Antibody substitutions against the UPF0235 protein A2544_00525

The target is A2544_00525, a small UPF0235 family protein from the bacterial candidate phyla. The site considered here spans several strands and the loops beside them.

Target sequence: MKVFVKAKPNAKENKIIPPPLRLVPENEEWYTVSVKEPPIESRANEAITKLLAEHFKVSRSQVRLISGATSKRKVFEIRK

The starting antibody Fv: VH: QITLKESGPTLVKPTQTLTLTCTVSGFSLTDYEIHWIRQPPGKALEWLGVIGKKGKKAYNAAFMSRLTITKDNSKNQVVLTMNNMDPVDTATYYCARLGDRQIPFAYWGQGTLVTVSS VL: DIQMTQSPSSLSASVGDRVTITCKASQDIYDWLAWYQQKPGKAPKLLIYDADTRATGVPDRFSGSGYGTDFTFTISSLQPEDIATYFCQQQRQVPVTFGQGTKLEIK

This is the structural model for those sequences.
């Protein structure tokens, strides 16, 4: 399944904020994922991967960044 | 290459129905939603509603009773219908599209001024 | 509905000045905040989204910051072509709502 992520690096804490109320009926819903790691892409992306794995109760190998490696708006794939 | 253009009457009498057409180019209406937004002269923009890529709609509650949005994917057209027009509905009417990944209103039509007066 | 309130409603500044506009949301919108520029007779142009991210092709002098309910838009060095009205917009919930605008003039 695909998970759409708005990344917030350099945050005070690591956390996942679930999507807000639907803005447009058919739009994808975006999780906000805050990580303490700096906006050095590999470090922030790895931290987000860890948080998504914990949130969805899967191993880190089941979570893959598929789009937006250098973007704040990212798409991950989760294999269950 | 991505364009949106509003067309329709520029003068409407009170109580009449306004019909505006947004014609799009450079993308498919099966892939992107279209929003309608208006701006009364000298005032804030007002969001009217949206028609989604699969045809589902959402309307601003303030206009819901007199507002209809429809589309024809094959004609690249989105139609706004607004009943019972009043002088306070005088505004520039825009159609707009979100950017990729739902980046907010990245593409706007040029707008069309609709004046409601006797 | 989420009300967006801008301050100031208008301002006048000289070329090269740093300009700051604020926007307050009546409810928490996290970072779902955009800024637009609108020149007379033209459609709005997106400048900033996600509170702090410049849209493609937007000059570095434009920036944004904030989270939750309080947001700031800054022009670091005002240029003559920056004469416009500036609006904030929340993308947190339907209906989408806009600030009343700040009219920026050059002295």
């Amino acid at each position: 399944m695909k998970v759409f992520v708005k990344a917030k690096p350099n945050a005070k804490e690591n956390k996942i904020i679930p999507p807000p109320l639907r803005l447009v009926p058919e739009n994808e819903e975006w999780y906000t994922v805050s990580v303490k790691e700096p906006p050095i892409e590999s470090r922030a992306n790895e931290a987000i991967t860890k948080l998504l794995a914990e949130h969805f109760k899967v191993s880190r190998s089941q979570v893959r960044l598929i789009s937006g490696a250098t973007s704040k708006r990212k798409v991950f794939e989760i294999r269950k | 290459q991505i364009t949106l253009k509003e067309s329709g009457p520029t003068l409407v009498k009170p109580t009449q129905t306004l019909t505006l057409t947004c014609t799009v180019s450079g993308f498919s209406l099966t892939d992107y939603e279209i929003h309608w937004i208006r701006q009364p002269p000298g005032k804030a923009l007002e969001w009217l509603g949206v028609i989604g890529k699969k045809g589902k709609k959402a309307y601003n509650a303030a206009f819901m009773s007199r507002l209809t949005i429809t589309k024809d994917n094959s004609k690249n057209q989105v139609v706004l219908t607004m009943n019972n027009m009043d002088p306070v509905d005088t505004a520039t009417y825009y159609c707009a599209r979100l950017g990729d990944r739902q980046i907010p209103f990245a593409y706007w039509g040029q707008g069309t001024l609709v004046t409601v007066s006797s | 509905d989420i009300q967006m309130t801008q301050s100031p409603s208008s301002l006048s500044a000289s070329v090269g000045d740093r300009v700051t506009i604020t926007c307050k949301a009546s409810q928490d919108i996290y970072d779902w905040l955009a800024w637009y520029q609108q020149k007379p007779g033209k459609a709005p142009k997106l400048l900033i989204y996600d509170a702090d991210t410049r849209a493609t092709g937007v000059p570095d002098r434009f920036s944004g910051s904030g989270y939750g309910t309080d947001f700031t838009f800054t022009i670091s060095s005002l240029q003559p072509e920056d004469i416009a009205t500036y609006f904030c917009q929340q993308q947190r919930q339907v209906p989408v709502t806009f600030g009343q605008g700040t009219k920026l003039e050059i002295k």

All structures and outcomes here come from computer prediction, and none is a laboratory measurement. H: and L: mark the antibody's heavy and light chains, target residues have no prefix, and numbering is sequential along each chain. Each mutant is built on, and compared with, the current lead. At first that is the starting design, which has no reliably predicted position on the target.

What does L:V94M do in CDR-L3? It is predicted to be harmless but no help, and is set aside. The methionine rests against Leu23 and Pro25, yet these hydrophobic contacts bring no overall gain.

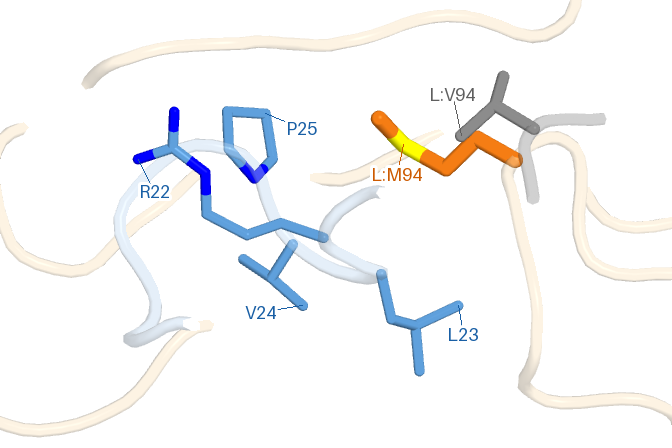
L:V94M near Arg22, Leu23, Val24 and Pro25, with the old side chain gray, the new one orange and target residues blue. Each close-up shows one of several predicted models, with close polar atoms joined by dashes; the discussion ignores those that don't recur across predictions.

How about L:D52Y in CDR-L2? The prediction is essentially unchanged, so the aspartate stays. Neither version settles into a dependable pose.

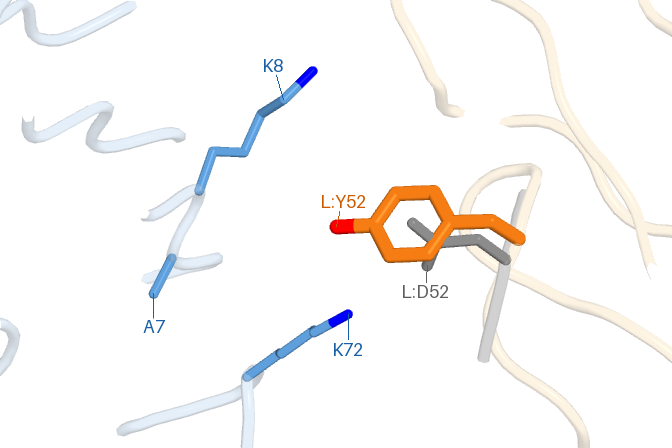
L:D52Y with Ala7, Lys8 and Lys72.

Does L:Q93S in CDR-L3 matter? This mutant ties in silico and is not kept. With the shorter polar side chain, the antibody's placement remains uncertain.

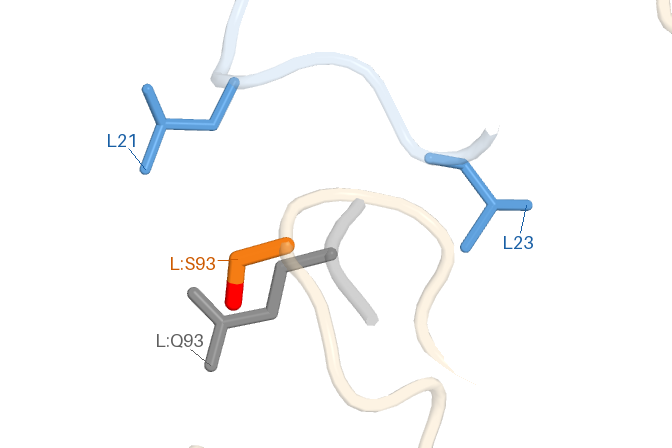
L:Q93S with Leu21 and Leu23.

What if H:K54E, H:Q102R and L:D50Y come together? The mutant underperforms in silico and is dropped. Charge changes in CDR-H2, CDR-H3 and CDR-L2 at once, and there are no trustworthy contacts to explain the decline.

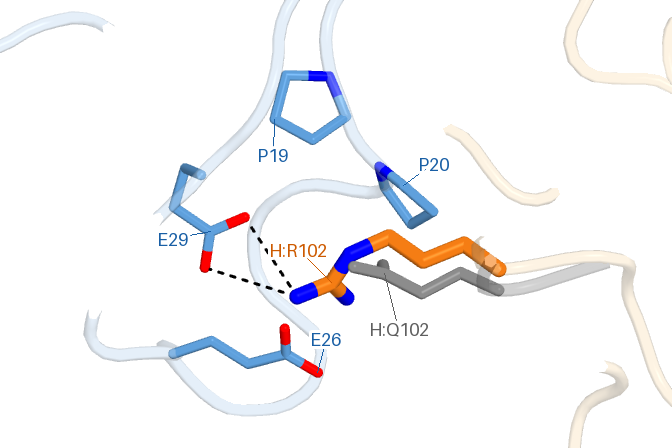
H:Q102R with Pro19, Pro20, Glu26 and Glu29, the old binder laid onto the new pose.

What happens with H:R101Y in CDR-H3? The modelled interface improves, and this mutant becomes the current lead. A defined pose appears, with H:Tyr101 against Trp30 and making a backbone hydrogen bond to Arg73. Contact between the aromatic rings may help seat this particular version of the antibody.

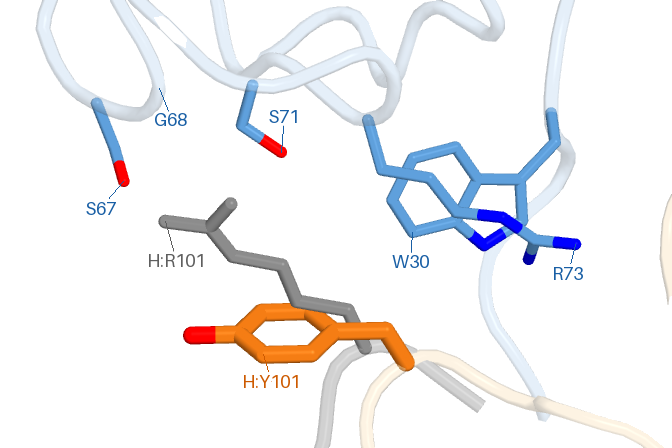
H:R101Y with Trp30, Ser67, Gly68, Ser71 and Arg73.

Does L:R92K make a difference in CDR-L3? Predicted affinity holds level, and the current lead stands. Both side chains lie against Pro20. Elsewhere, H:Tyr101 leans onto Arg73 and L:Asp52 forms a salt bridge with Lys8, without net benefit.

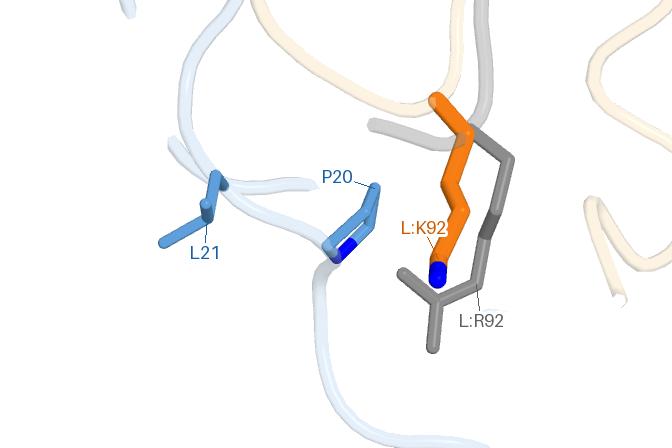
L:R92K with Pro20 and Leu21.

How do H:G52E, H:K57Q and H:L98H fare together? They are expected to reduce affinity sharply and are discarded. The original residues only graze the loop from Val24 to Asn27, yet the mutant loses its defined pose. A glutamate replacing glycine near Glu26 could cause crowding and repulsion, though its effect is not isolated.

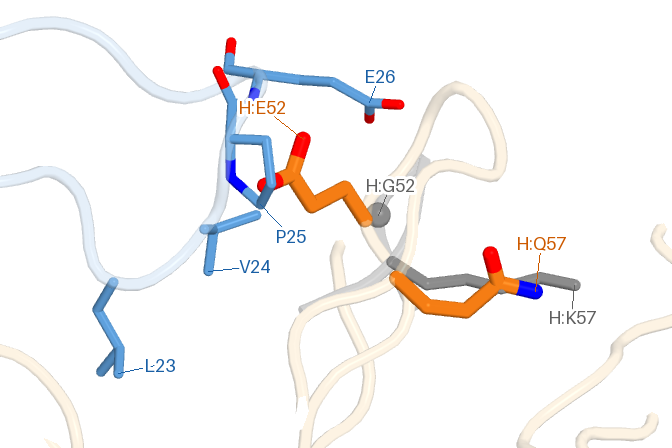
H:G52E and H:K57Q with Leu23 through Glu26, the mutant laid onto the earlier pose.

What about H:E33Q with H:K53Y? The pair is predicted to be harmful and is left behind. In the current lead, H:Glu33 touches Val24 and H:Lys53 makes a backbone hydrogen bond to Glu26. The mutant cannot be placed reliably, and either substitution could be disturbing that hold on the loop.

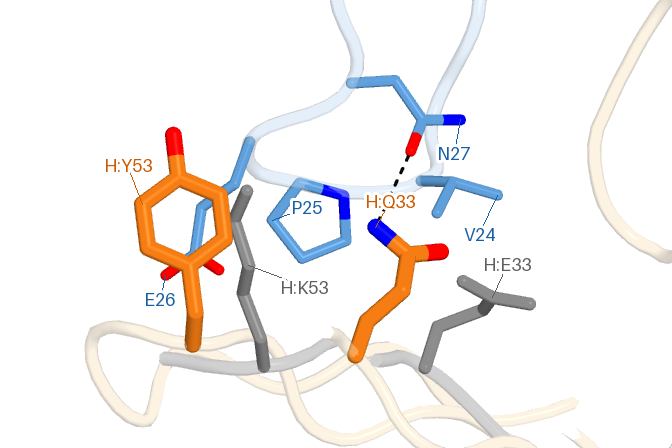
H:K53Y and H:E33Q with Val24 through Asn27.

What comes of pairing H:L98Y with L:R92M? The mutant outperforms the current lead in silico and replaces it. H:Tyr98 sits against Val24, which leucine only brushed, while L:Met92 keeps the Pro20 contact without arginine's charge. H:Gln102 also gains a hydrogen bond to Trp30. Both substitutions plausibly suit their nonpolar neighbors, so neither gets sole credit.

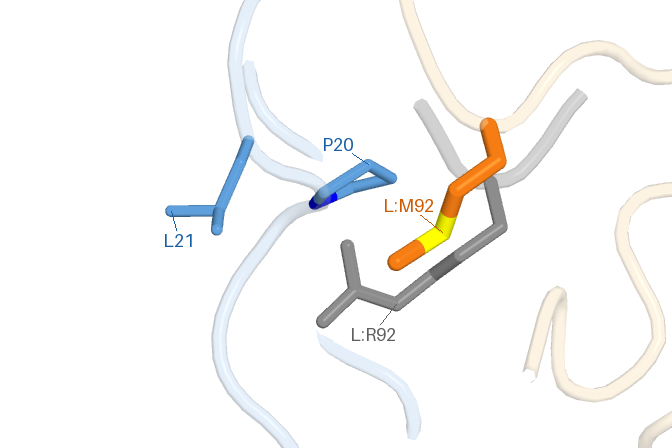
L:R92M with Pro20 and Leu21.

And the combination of H:K56N, L:Y30L and L:Q93F? It is expected to enhance affinity, and all three are carried forward. H:Asn56 retains lysine's contacts with Glu26, adds further hydrogen bonding to it, and fits against Val24 and Pro25. L:Leu30 covers Ile17 as tyrosine did, whereas L:Phe93 gives up glutamine's contact with Arg22 and finds no lasting partner.

Elsewhere, H:Trp47 meets Leu23, and L:Asp31 and L:Asp50 engage Lys72, while H:His35 and H:Val50 leave Val24 and H:Lys53 loses its salt bridge to Glu28. The compact asparagine may match the loop better, but it is not tested alone.

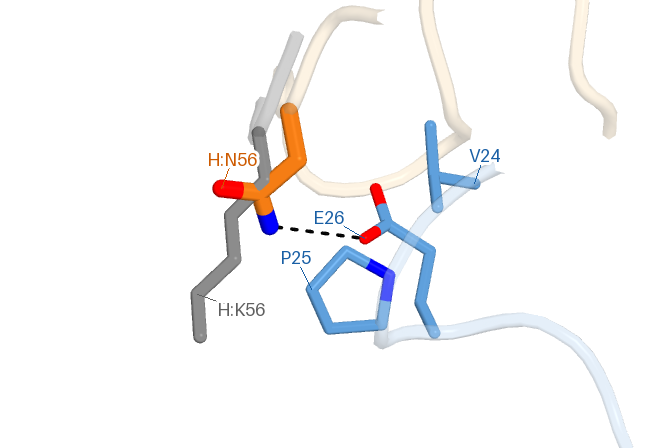
H:K56N with Val24, Pro25 and Glu26.

What follows from H:Q102N plus L:W32Y? The modelled interface deteriorates badly, so neither is kept. L:Trp32 spans Lys6, Pro20 and Trp30, but the smaller tyrosine misses Trp30. H:Asn102 trades Asn27 and Glu28 for Trp30 and a backbone hydrogen bond to Arg73. Losing the broad indole ring may be the cost, although the two effects cannot be separated.

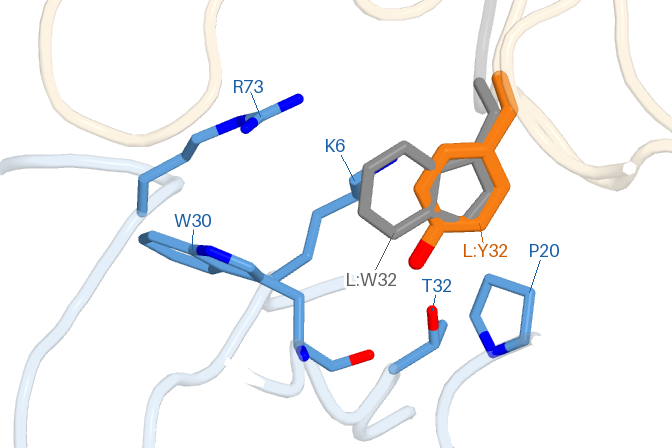
L:W32Y with Lys6, Pro20, Trp30, Thr32 and Arg73.

What does H:Q102D do alone? It is predicted to be harmless, with no advantage, so glutamine stays. Aspartate also leaves Asn27 and Glu28, but a hydrogen bond to Trp30 and a backbone hydrogen bond to Arg73 may compensate.

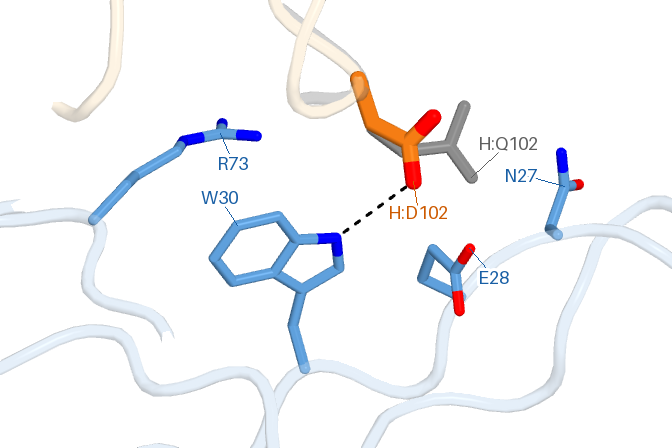
H:Q102D with Asn27, Glu28, Trp30 and Arg73.

How does the antibody take H:G55H, H:Q102K and H:P104Q? This mutant underperforms severely in silico and is rejected. Beforehand, H:Gly55 makes a backbone hydrogen bond to Glu26, H:Gln102 contacts Asn27 and Glu28, and H:Pro104 skims Arg73. Afterwards, no clear pose remains. Glycine and proline often set loop shape, so replacing them may distort CDR-H2 and CDR-H3.

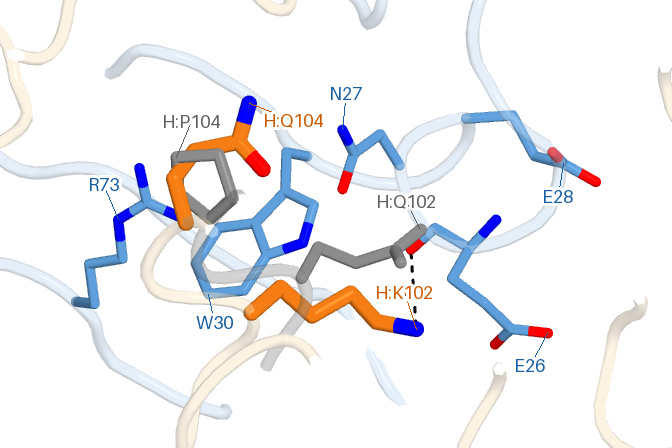
H:Q102K and H:P104Q with Glu26, Asn27, Glu28, Trp30 and Arg73.

What about H:G55Y and H:A58Y in CDR-H2? They are expected to reduce affinity greatly, and the current lead holds. H:Tyr58 reaches Pro25, where alanine only grazed Leu23 and Val24, but H:Tyr55 loses glycine's bond to Glu26. H:Lys54 also stops resting on Glu26, and H:Asn56 comes away from Val24 and Pro25. The added bulk seems to pry the loops apart.

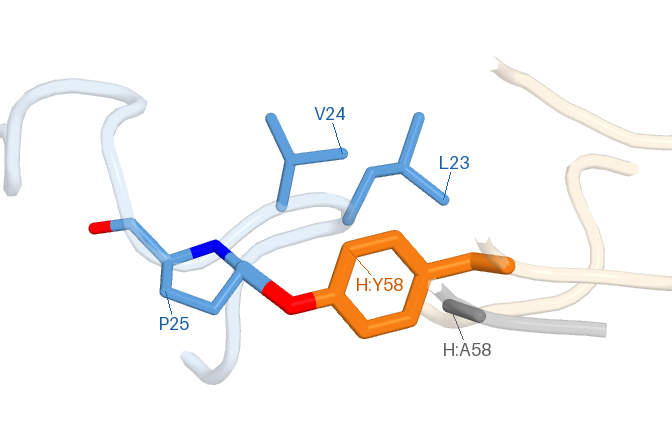
H:A58Y with Leu23, Val24 and Pro25.

Does H:H35K in CDR-H1 change anything? It is predicted to be very harmful and is not adopted. Histidine has only a glancing contact with Leu23, and lysine has no stable one, yet the pose shifts. H:Trp47 leaves Leu23, H:Lys53 and H:Lys54 lose their backbone bonds to Glu26, and H:Glu33 ends up near that like-charged residue. The histidine may therefore support the binding surface indirectly.

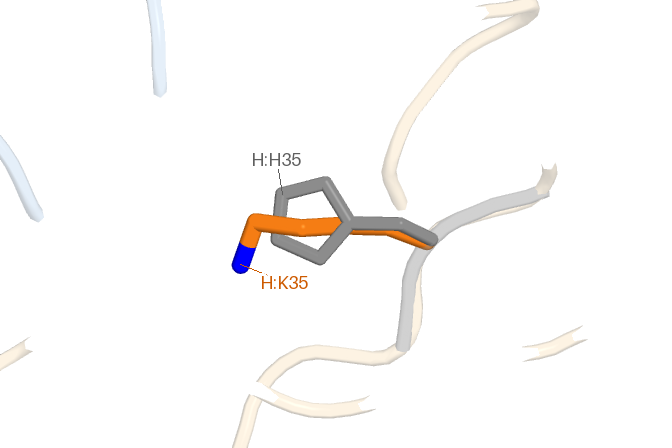
H:H35K, the old binder laid onto the new pose, with no target residue close enough to draw.

What happens when H:Y101R restores the starting residue? The modelled interface improves, making this mutant the current lead. Arginine preserves the Trp30 contact and the backbone bond to Arg73, and adds a salt bridge to Glu28. Since tyrosine was favored earlier, the preference appears to depend on context: the intervening substitutions may hold the antibody where arginine can use its charge.

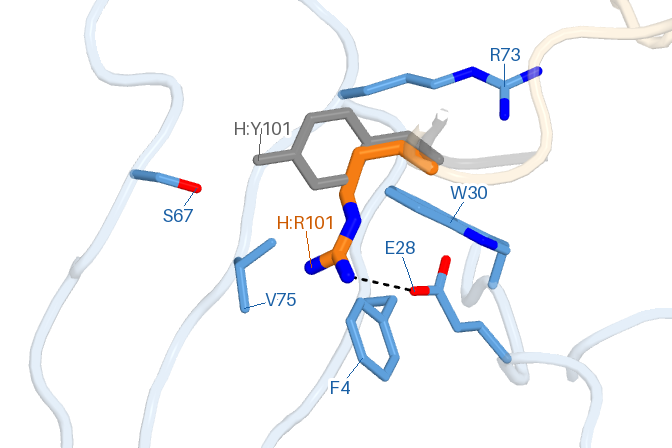
H:Y101R with Phe4, Glu28, Trp30, Ser67, Arg73 and Val75.

How does H:Q102I compare? It underperforms in silico, so glutamine is retained. Isoleucine touches Asn27 and Trp30 but cannot reproduce the hydrogen bond that glutamine now makes to the Glu28 backbone. H:Gly55 also loses its bond to Glu26. These polar losses probably outweigh a new contact between H:Tyr98 and Leu23.

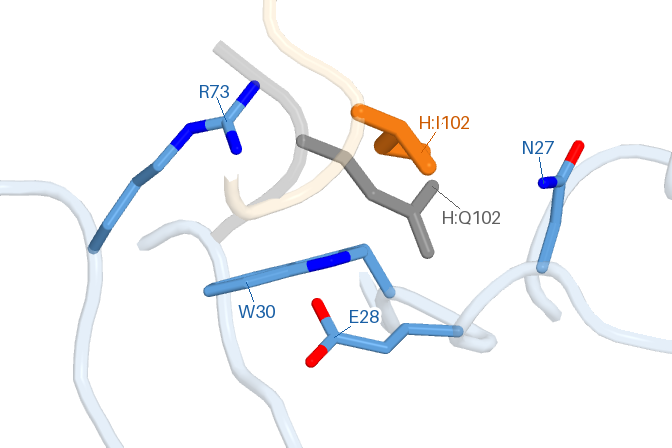
H:Q102I with Asn27, Glu28, Trp30 and Arg73.

What do H:K53W, H:A58W and L:D50V do together? The modelled interface deteriorates steeply, and none is kept. The substitutions put large rings beside the loop carrying Leu23 and Glu26 and remove the aspartate that pairs with Lys6 and Arg73. The pose becomes uncertain, which could reflect crowding, lost salt bridges or both.

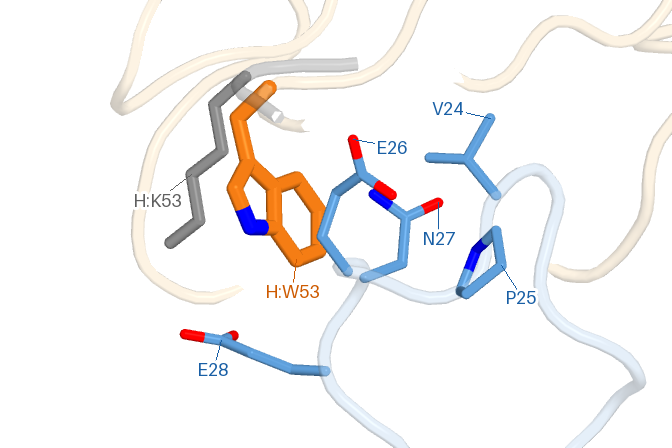
H:K53W with Val24 through Glu28, the mutant laid onto the earlier pose.

The best design overall is the H:Y101R mutant, which far outperforms the start in silico and has a confidently predicted interface. It differs from the start by H:K56N, H:L98Y, L:Y30L, L:R92M and L:Q93F.

Its sequence: VH: QITLKESGPTLVKPTQTLTLTCTVSGFSLTDYEIHWIRQPPGKALEWLGVIGKKGNKAYNAAFMSRLTITKDNSKNQVVLTMNNMDPVDTATYYCARYGDRQIPFAYWGQGTLVTVSS VL: DIQMTQSPSSLSASVGDRVTITCKASQDILDWLAWYQQKPGKAPKLLIYDADTRATGVPDRFSGSGYGTDFTFTISSLQPEDIATYFCQQQMFVPVTFGQGTKLEIK

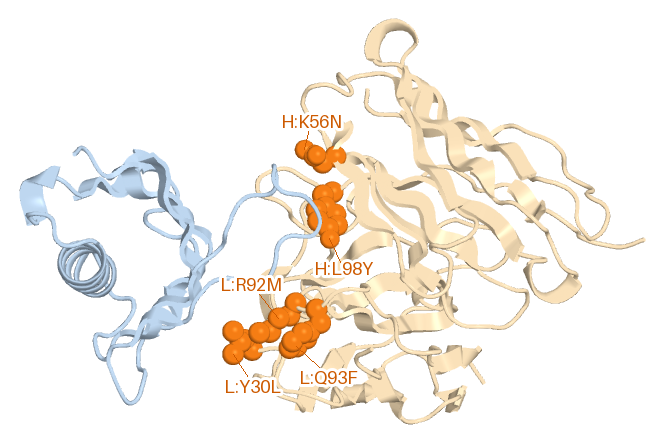
The final complex, with the target pale blue, the antibody pale orange and side chains that differ from the start as orange spheres.

The predictions favor a binder that cradles Glu26 with backbone hydrogen bonds from H:Lys53 through H:Asn56, with glycine at H:55 and a compact polar side chain at H:56. In this setting, CDR-H3 does best with arginine at H:101 to pair with Glu28 and a hydrogen-bonding residue such as glutamine at H:102.

On the light chain, they favor the acidic L:Asp31, L:Asp50 and L:Asp52 facing the basic patch of Lys6, Lys72 and Arg73, and the broad ring of L:Trp32 across Lys6, Pro20 and Trp30. Nonpolar side chains complete the fit: L:Leu30 on Ile17, L:Met92 on Pro20, and H:Trp47 and L:Val94 on Leu23.

The clearest things to avoid are lysine at H:35 and isoleucine at H:102. The combined mutants also argue, less directly, against bulky additions to CDR-H2, a smaller ring at L:32 and loss of the negative charge at L:50.